The target is UPF0235 protein SAMN05421742_103105, from Alphaproteobacteria.

Target sequence: MDDLPISPAGDGVRLRVKLAPRASRNALGAIAADADGRALLKCSVTAPPADGAANAALVRLLAKSLDLPKSAITITAGQSDRLKTLHLAGAPEELMRRLPPLLGKDRR

Starting nanobody, numbered sequentially like the target: EVQLVESGGGLVQTGDSLRLSCAASGSISLVLISAWFRQAPGKQRELVARVDYFGLIKYADFAKVRFTISRDTAKQTVYLQMSSLRPEDTAVYYCAVNVLWKDYWGQGTQVTVSS

The predicted pose of the binder on its target:
């Protein structure tokens, strides 16, 4: 379970992200493994890494990309780190059915 | 309600290759992980290889060079290509999948490698 970038957690799902601020565009990137072999979603935002700006941009990007309200998305770890853990509120079984295809969506 | 059927096992000689297949049927919605395990007599079942929904693959150390896991999602089939087989590879090989956080196992296929 911990090997996947997304997993059930409480009243939603946990998502692991590596954020790249000051990027050329706001986009979901590839799924990749970290040094421990645990998978994470790479995300890019144009916002600077300044306190709060990149995090706010990440939440907006995820809300749009995953069709979730911003209020359902909380950064639970790594607020000052590019490696972040987020909680996405909702029915865990429905989110785990719906979200993995969106995370693995190929570039069109 | 997922059923898994392994095939492709048998008796082969040292140095031979085999391709194992695992066909999945039943109520298959989203396969998060597909894996091969093996168990030799008197030994614990051990991971051979796994691939997740996103295409990330992990191999046991003994399998990294000689074995390849792959899948055909259209056929709901996962494969294990085994090359340069050795007598210590003799075991029952099990297919396993995780569908929406529930694990399903096949009944296994015997691979026997003679010296």
């Amino acid at each position: 379970m911990d090997d996947l970038p997304i997993s059930p957690a409480g009243d939603g799902v946990r998502l692991r992200v590596k954020l790249a601020p000051r990027a050329s565009r706001n986009a979901l990137g590839a799924i990749a493994a970290d040094a421990d072999g645990r998978a994470l979603l790479k995300c890019s935002v144009t916002a600077p890494p300044a306190d709060g700006a990149a995090n706010a941009a990440l939440v907006r990007l995820l809300a749009k990309s995953l069709d979730l309200p911003k209020s359902a998305i909380t950064i639970t770890a790594g607020q000052s780190d590019r490696l972040k853990t987020l909680h996405l509120a909702g029915a865990p079984e429905e989110l785990m059915r719906r979200l993995p295809p969106l995370l693995g969506k190929d570039r069109r | 309600e997922v059923q898994l059927v392994e095939s492709g096992g048998g008796l082969v000689q040292t140095g031979d290759s085999l391709r194992l297949s695992c066909a999945a049927s039943g109520s298959i919605s989203l396969v998060l992980i597909s894996a091969w395990f093996r168990q030799a007599p008197g030994k614990q079942r051990e991971l051979v290889a796994r691939v997740d929904y996103f295409g990330l693959i992990k191999y046991a150390d003994f399998a990294k060079v000689r074995f390849t896991i792959s899948r055909d999602t259209a056929k709901q089939t996962v494969y294990l290509q085994m090359s340069s087989l050795r007598p210590e590879d003799t075991a029952v090989y099990y297919c396993a999948v995780n569908v929406l956080w529930k694990d399903y196992w096949g009944q296994g296929t015997q691979v026997t490698v003679s010296s």

All structures and binding outcomes here come from computation, and none is measured.

Round 1 makes three swaps in the starting design, our first reference: Leu30Ile, Leu100Tyr and Trp101Glu. Both binder leucines touch target Arg97, Leu30 also meets target Pro100, and Trp101 lies against target Leu4, Ser7, Pro8 and Met96. With these swaps, the binder is predicted to grip far worse. No reliable pose emerges. Charged glutamate seems a poor substitute for a ring on this largely nonpolar patch, but the three effects cannot be separated.

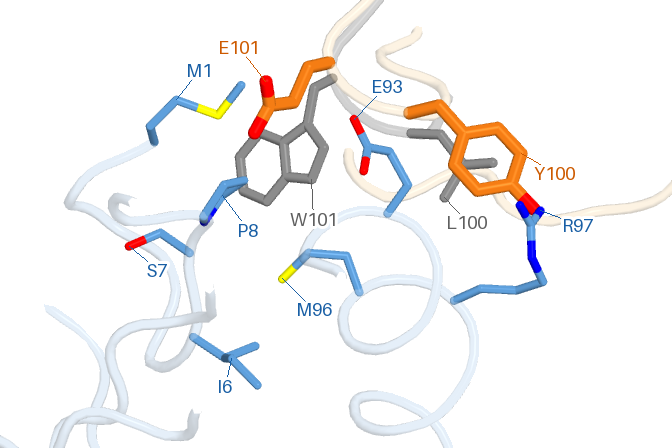
Trp101Glu and Leu100Tyr, overlaid on the earlier pose near target Pro8, Met96 and Arg97, with old side chains gray, new ones orange and target residues blue. In every panel, a dashed line is a polar contact in that particular model; some don't hold up in repeat predictions, and the text doesn't count them.

Round 2 tries Asp52Ser in the binder's CDR2 loop, where the aspartate rests on target Leu4. The predicted verdict is an improved binder, which becomes the reference. Serine only grazes target Asp3 and Leu4, while binder Phe54 now reaches Leu4 and binder Lys58 settles against Asp3. Removing a negative charge beside a leucine and another aspartate probably helps.

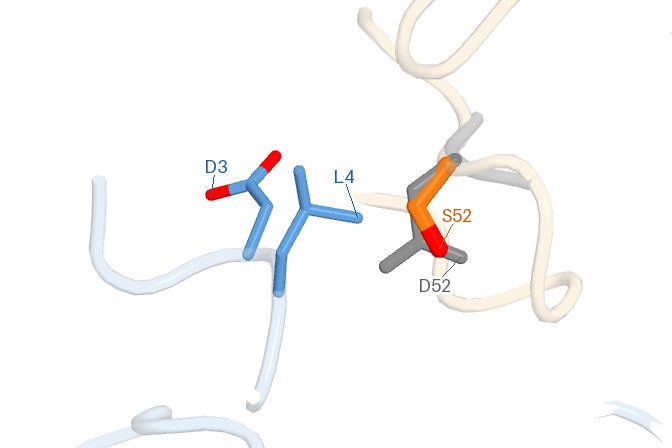
Asp52Ser beside target Asp3 and Leu4.

Round 3 tries Arg50Ser, replacing a binder arginine that forms a salt bridge with target Asp3. In the prediction, this makes for an essentially unchanged binder, so the reference stays. Serine holds no steady contact, and binder Leu56 picks up target Ala33. The bridge seems dispensable, perhaps because binder Lys58 also pairs with Asp3.

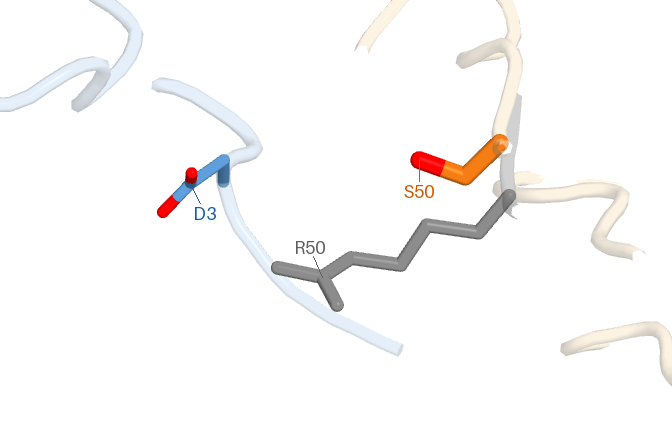
Arg50Ser beside target Asp3.

Round 4 tries Leu56Phe, where the binder's leucine touches target Ala39. With this swap, the modelled grip is worse, and the reference holds. The ring reaches target Ile31 and Ala32 as well as Ala39. These contacts do not explain the decline, and they show that touching more need not help.

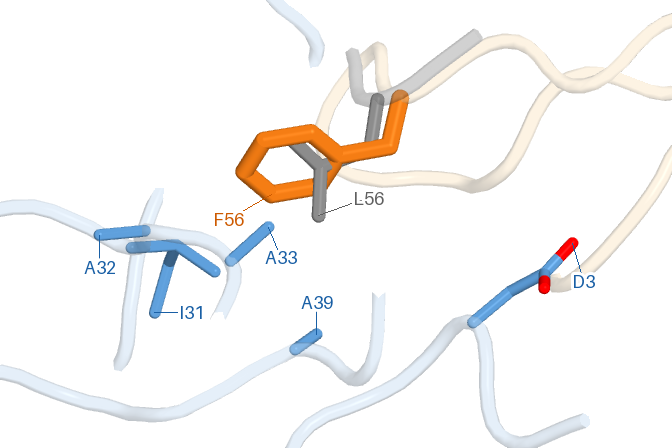
Leu56Phe near target Ile31, Ala32 and Ala39.

Round 5 tries Ser52Pro, at the binder serine that brushes target Asp3 and Leu4. The computed verdict is a severely impaired binder, and the swap is dropped. Proline sits against Leu4 and binder Leu56 gains target Ala33, but binder Lys58 loses its salt bridge to Asp3. Proline restricts the backbone and may bend CDR2 out of position.

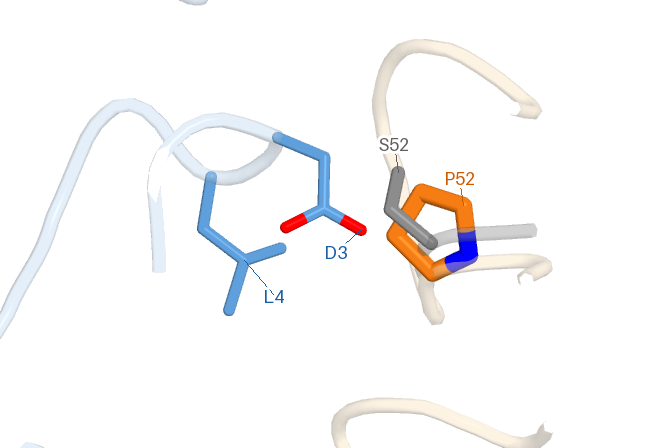
Ser52Pro beside target Asp3 and Leu4.

Round 6 tries Leu100Asn in the binder's CDR3 loop, where the leucine leans on target Arg97. This makes for a far worse predicted binder, so the leucine stays. Asparagine finds no lasting contact. A polar amide without a partner may be costly here, though one swap cannot separate that from the loss of leucine.

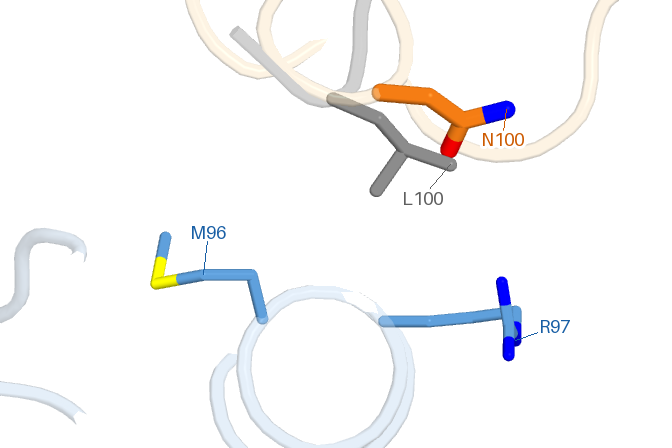
Leu100Asn near target Met96 and Arg97.

Round 7 combines Ile33Phe, Ser52Asn and Leu56Ile. Binder Ile33 touches target Met1 and Asp3, Ser52 skims target Asp3 and Leu4, and Leu56 meets target Ala39. With all three, the binder is expected to grip worse, and none is kept. Asn52 touches Leu4 and hydrogen-bonds to the Asp3 backbone, but Phe33 has no steady contact, Ile56 makes only glancing ones, and binder Lys58 loses its salt bridge. The losses plausibly outweigh the new bond.

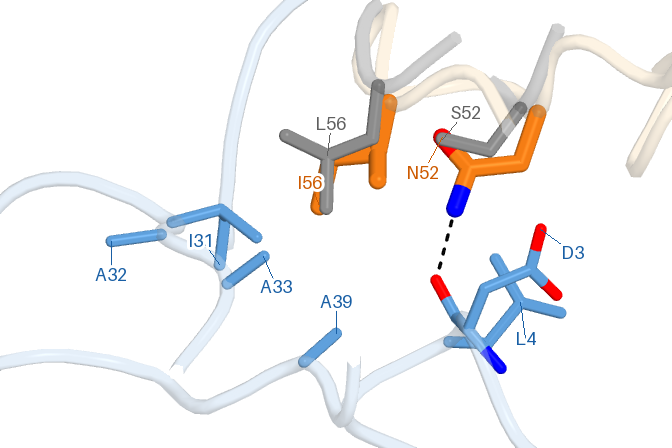
Leu56Ile and Ser52Asn near target Asp3, Leu4, Ile31 and Ala39.

Round 8 combines Leu32Val, Ser52Asp and Tyr53Arg. Binder Leu32 touches target Leu4 and Pro100, Ser52 grazes target Asp3 and Leu4, and Tyr53 covers target Pro100 and Pro101. The predicted verdict is a greatly impaired binder, and the reference stands. The variant has no dependable pose. Asp52 undoes the gain of round 2, and the other swaps may add to the cost by weakening nonpolar packing.

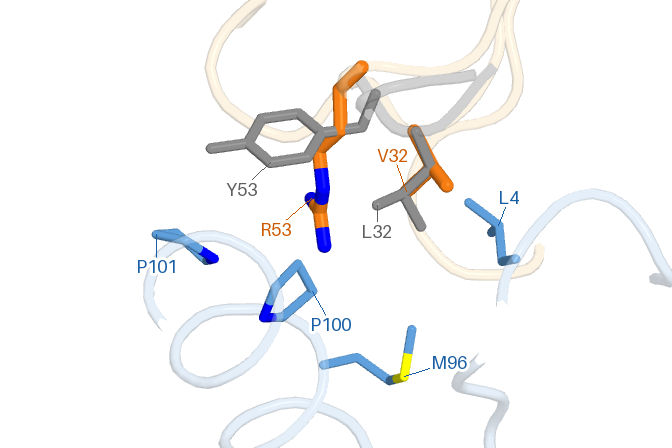
Tyr53Arg and Leu32Val, overlaid on the earlier pose near target Leu4, Pro100 and Pro101.

Round 9 combines Ile33Leu, Arg50Ala and Tyr53Asp. Binder Ile33 and Arg50 both meet target Asp3, Ile33 also touches target Met1, and Tyr53 rests on target Pro100 and Pro101. The set makes for a far worse binder in the model and is discarded. No convincing complex forms. Since round 3 tolerates losing the arginine, suspicion falls more on the other swaps, especially trading a ring that suits prolines for a charge.

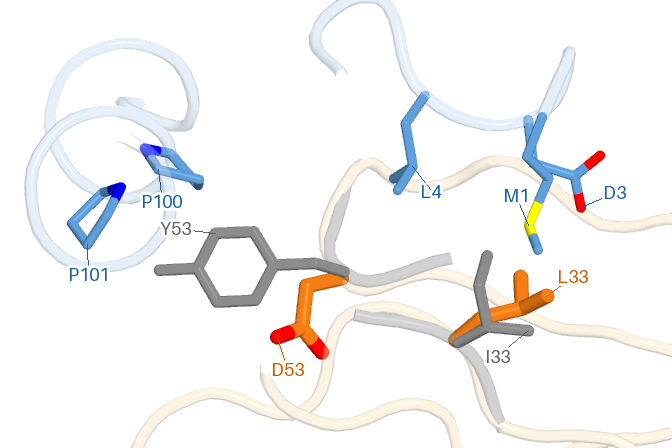
Ile33Leu and Tyr53Asp, overlaid on the earlier pose near target Met1, Asp3, Pro100 and Pro101.

Round 10 combines Leu30Tyr, Phe54Leu and Leu56Gly. Binder Leu30 touches target Arg97, Pro100 and Pro101, and Leu56 touches target Ala39. Binder Phe54 nestles among target Leu4, Pro5, Ile31, Pro100, Leu103 and Gly104. With these swaps, the predicted grip is far worse, so the reference remains. The pose is uncertain. Leucine may underfill the pocket around Phe54, although either companion swap could contribute.

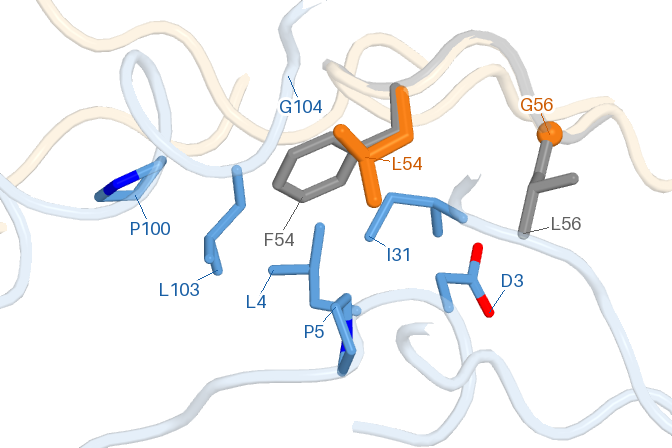
Phe54Leu and Leu56Gly, overlaid on the earlier pose near target Leu4, Ile31, Pro100 and Leu103.

Round 11 tries Arg50Tyr, again replacing the binder arginine paired with target Asp3. The modelled verdict is a badly impaired binder, and it is set aside. Tyrosine touches Asp3, but binder Lys58 loses its packing and salt bridge there, along with its hydrogen bond to the backbone of target Gly37. Since serine is tolerated, the likely problem is a rigid ring displacing the lysine.

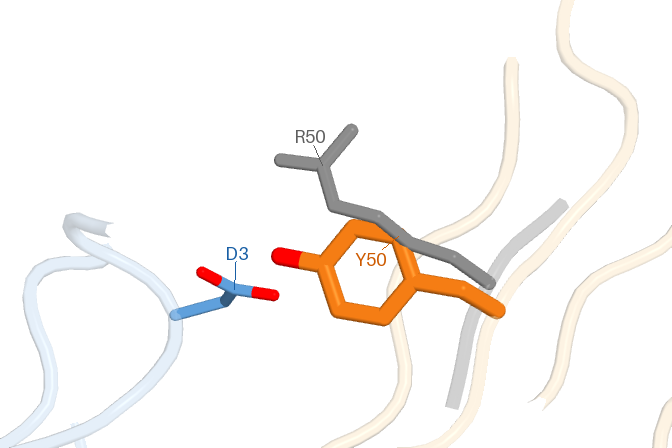
Arg50Tyr beside target Asp3.

Round 12 tries Leu32Tyr, where the binder's leucine contacts target Leu4 and Pro100. This makes for a far worse predicted binder, and the leucine is retained. No trustworthy pose is found. The space between those target residues may suit leucine's shape and leave too little room for tyrosine.

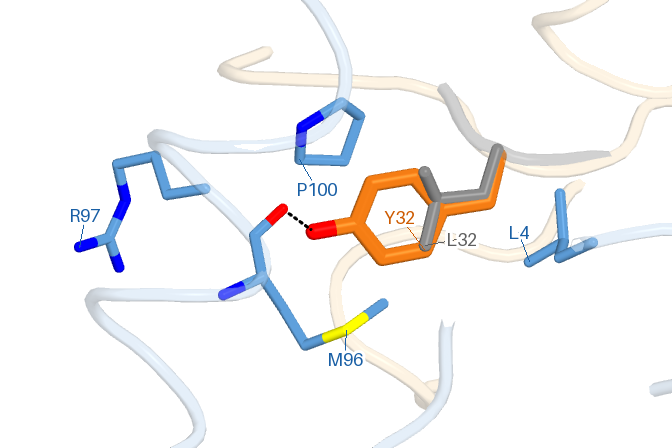
Leu32Tyr near target Leu4, Met96 and Pro100.

Round 13 combines Ser52Asn, Leu56Glu and Leu100Gly. Binder Ser52 lightly touches target Asp3 and Leu4, Leu56 meets target Ala39, and Leu100 meets target Arg97. With this trio, the computed grip is far worse, and the reference is unchanged. The binder cannot be placed with confidence. Glutamate on a nonpolar patch near Asp3 is a plausible liability, but no swap is isolated.

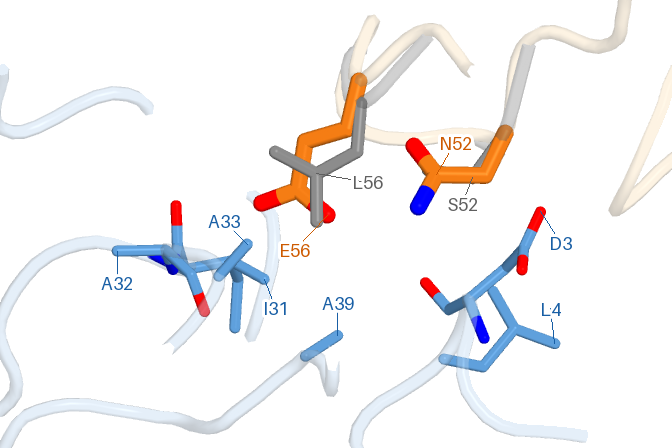
Leu56Glu and Ser52Asn, overlaid on the earlier pose near target Asp3, Leu4 and Ala39.

Round 14 tries Phe54Val alone, replacing the binder ring enclosed by target Leu4, Pro5, Ile31, Pro100, Leu103 and Gly104. The predicted verdict is a severely impaired binder, so the ring stays. No credible pose remains. Valine is also hydrophobic, which suggests that this pocket needs an aromatic side chain's size and reach.

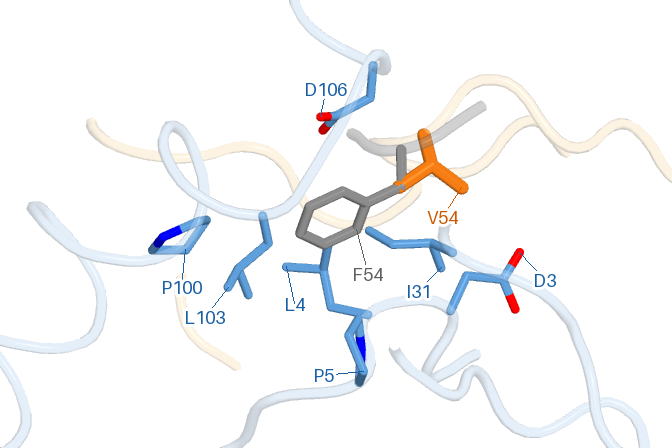
Phe54Val near target Leu4, Pro5, Ile31, Pro100 and Leu103.

Round 15 combines Leu30His, Ser52Lys and Tyr53Gly. Binder Leu30 and Tyr53 share target Pro100 and Pro101, Leu30 also meets target Arg97, and Ser52 brushes target Asp3 and Leu4. Together the swaps make for a far worse modelled binder and are rejected. The pose is unresolved. Uncovering the prolines and crowding position 52 could both matter.

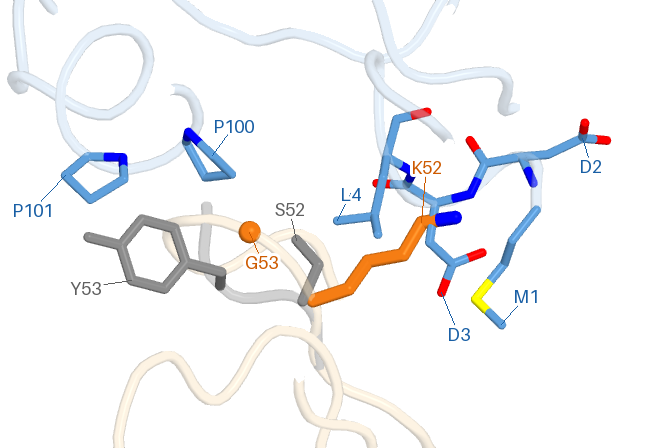
Tyr53Gly and Ser52Lys, overlaid on the earlier pose near target Asp3, Leu4, Pro100 and Pro101.

Round 16 combines Tyr53Phe, Phe54Tyr and Leu56Thr. Binder Tyr53 lies on target Pro100 and Pro101, Phe54 fills the pocket beside target Leu103, and Leu56 touches target Ala39. With these swaps, the binder is predicted to grip far worse, and the reference holds. Tyr54 hydrogen-bonds to the backbone of target Pro100 but misses target Pro5. Phe53 keeps only Pro101, Thr56 has no stable contact, and binder Lys58 loses its bond to target Gly37. Losses around the pocket may mask any benefit within it.

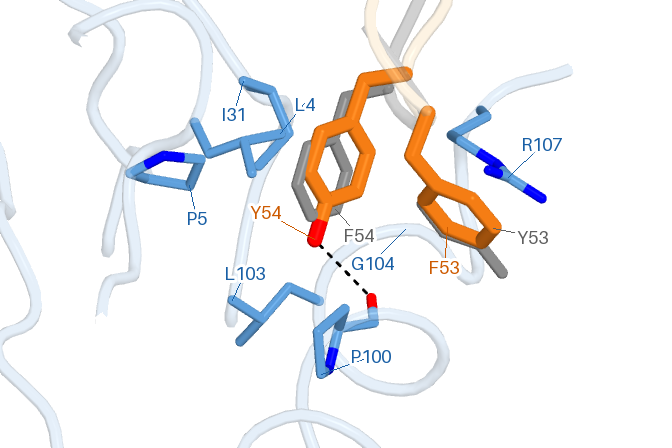
Phe54Tyr and Tyr53Phe near target Leu4, Ile31, Pro100 and Leu103.

Round 17 combines Arg50Ser, Phe54Tyr and Leu100Gly. Binder Arg50 pairs with target Asp3, Phe54 occupies its pocket, and Leu100 leans on target Arg97. The computed verdict is an improved binder, and all three swaps enter the reference. Ser50 hydrogen-bonds to Asp3, while Tyr54 keeps the pocket contacts and bonds to the backbone of target Pro100. Gly100 only skims target Pro8 and Met96.

Nearby, binder Trp101 leaves target Ser7, gains packing against target Glu93 and Arg97, and hydrogen-bonds to Glu93. Binder Leu30 and Tyr53 both release target Pro100. Glycine may let the tryptophan resettle in a way that asparagine in round 6 does not, but this round cannot apportion the credit.

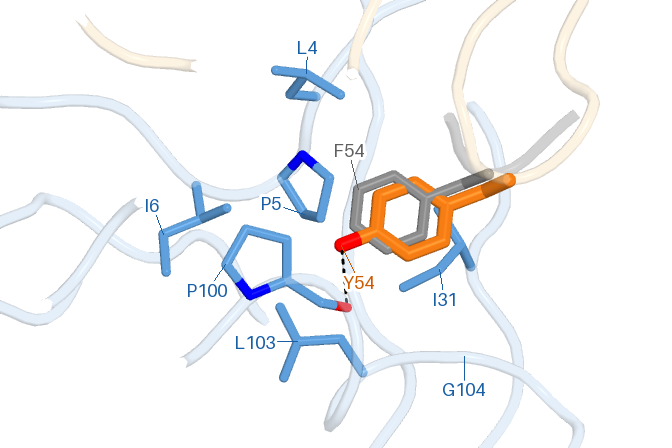
Phe54Tyr among target Leu4, Pro5, Ile31, Pro100, Leu103 and Gly104.

Round 18 tries Tyr54Phe, removing only the binder hydroxyl that bonds to the backbone of target Pro100. This makes for a worse predicted binder, so tyrosine stays. Phenylalanine touches the same residues but lacks the hydrogen bond. That bond therefore probably contributes to round 17's gain, and round 16's decline more likely comes from its other swaps.

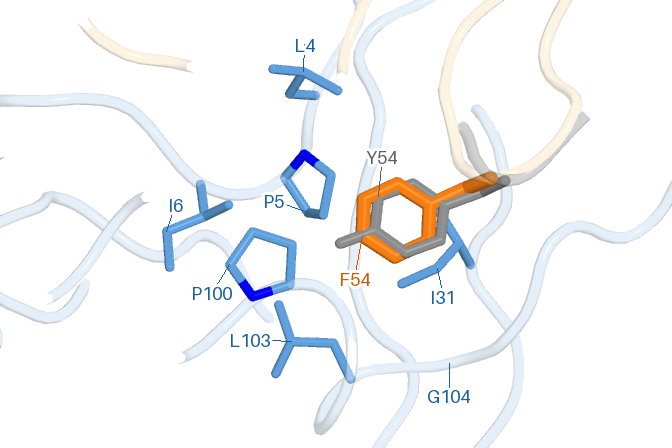
Tyr54Phe among target Leu4, Pro5, Ile31, Pro100, Leu103 and Gly104.

Round 19 combines Ser50Lys, Tyr54Asp and Leu56Tyr. Binder Ser50 bonds to target Asp3, Tyr54 fills the pocket and bonds to target Pro100, and Leu56 touches target Ala39. With these swaps, the expected grip is far worse, and none is kept. No reliable pose appears. A short, charged aspartate in the nonpolar pocket is the likeliest cause, though a ring at position 56 also fares poorly in round 4.

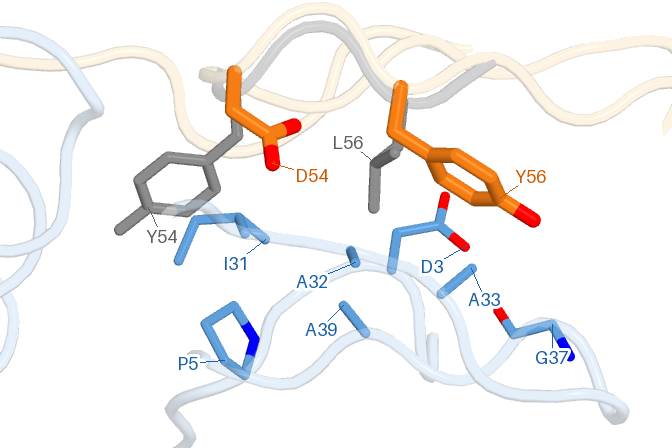
Tyr54Asp and Leu56Tyr, overlaid on the earlier pose near target Pro5, Ile31 and Ala39.

The best design overall comes from round 17 and carries Arg50Ser, Asp52Ser, Phe54Tyr and Leu100Gly. It is predicted to bind far better than the start, with moderate confidence in the modelled interface.

Final sequence: EVQLVESGGGLVQTGDSLRLSCAASGSISLVLISAWFRQAPGKQRELVASVSYYGLIKYADFAKVRFTISRDTAKQTVYLQMSSLRPEDTAVYYCAVNVGWKDYWGQGTQVTVSS

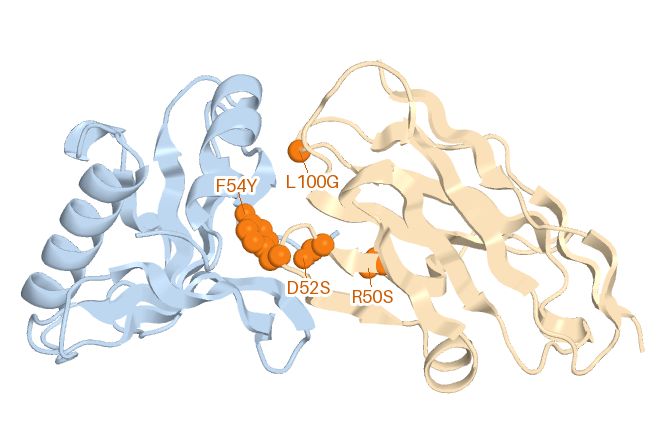
The whole final complex, with the target pale blue, the binder pale orange and side chains that differ from the start as orange spheres.

For this target, the predictions favor an aromatic ring at binder position 54, filling the pocket of target Leu4, Pro5, Ile31, Pro100, Leu103 and Gly104. Tyrosine does best, apparently because it also bonds to the backbone. Around it they favor binder Leu32 against target Leu4 and Pro100, and binder Leu56 against target Ala39. Binder Leu30 and Tyr53 cover target Pro101, Ile33 covers the target's N-terminus, and Trp101 meets target Glu93, Met96 and Arg97, though these are changed only in combinations.

Near target Asp3, the predictions favor small serines at binder positions 50 and 52, with Lys58 free to form its salt bridge and reach target Gly37. At binder position 100, leucine is workable and glycine fits the best design, while asparagine fares badly. They disfavor a small side chain at 54, aromatic rings at 32, 50 or 56, aspartate or proline at 52 and, more tentatively, new charges on the nonpolar patches.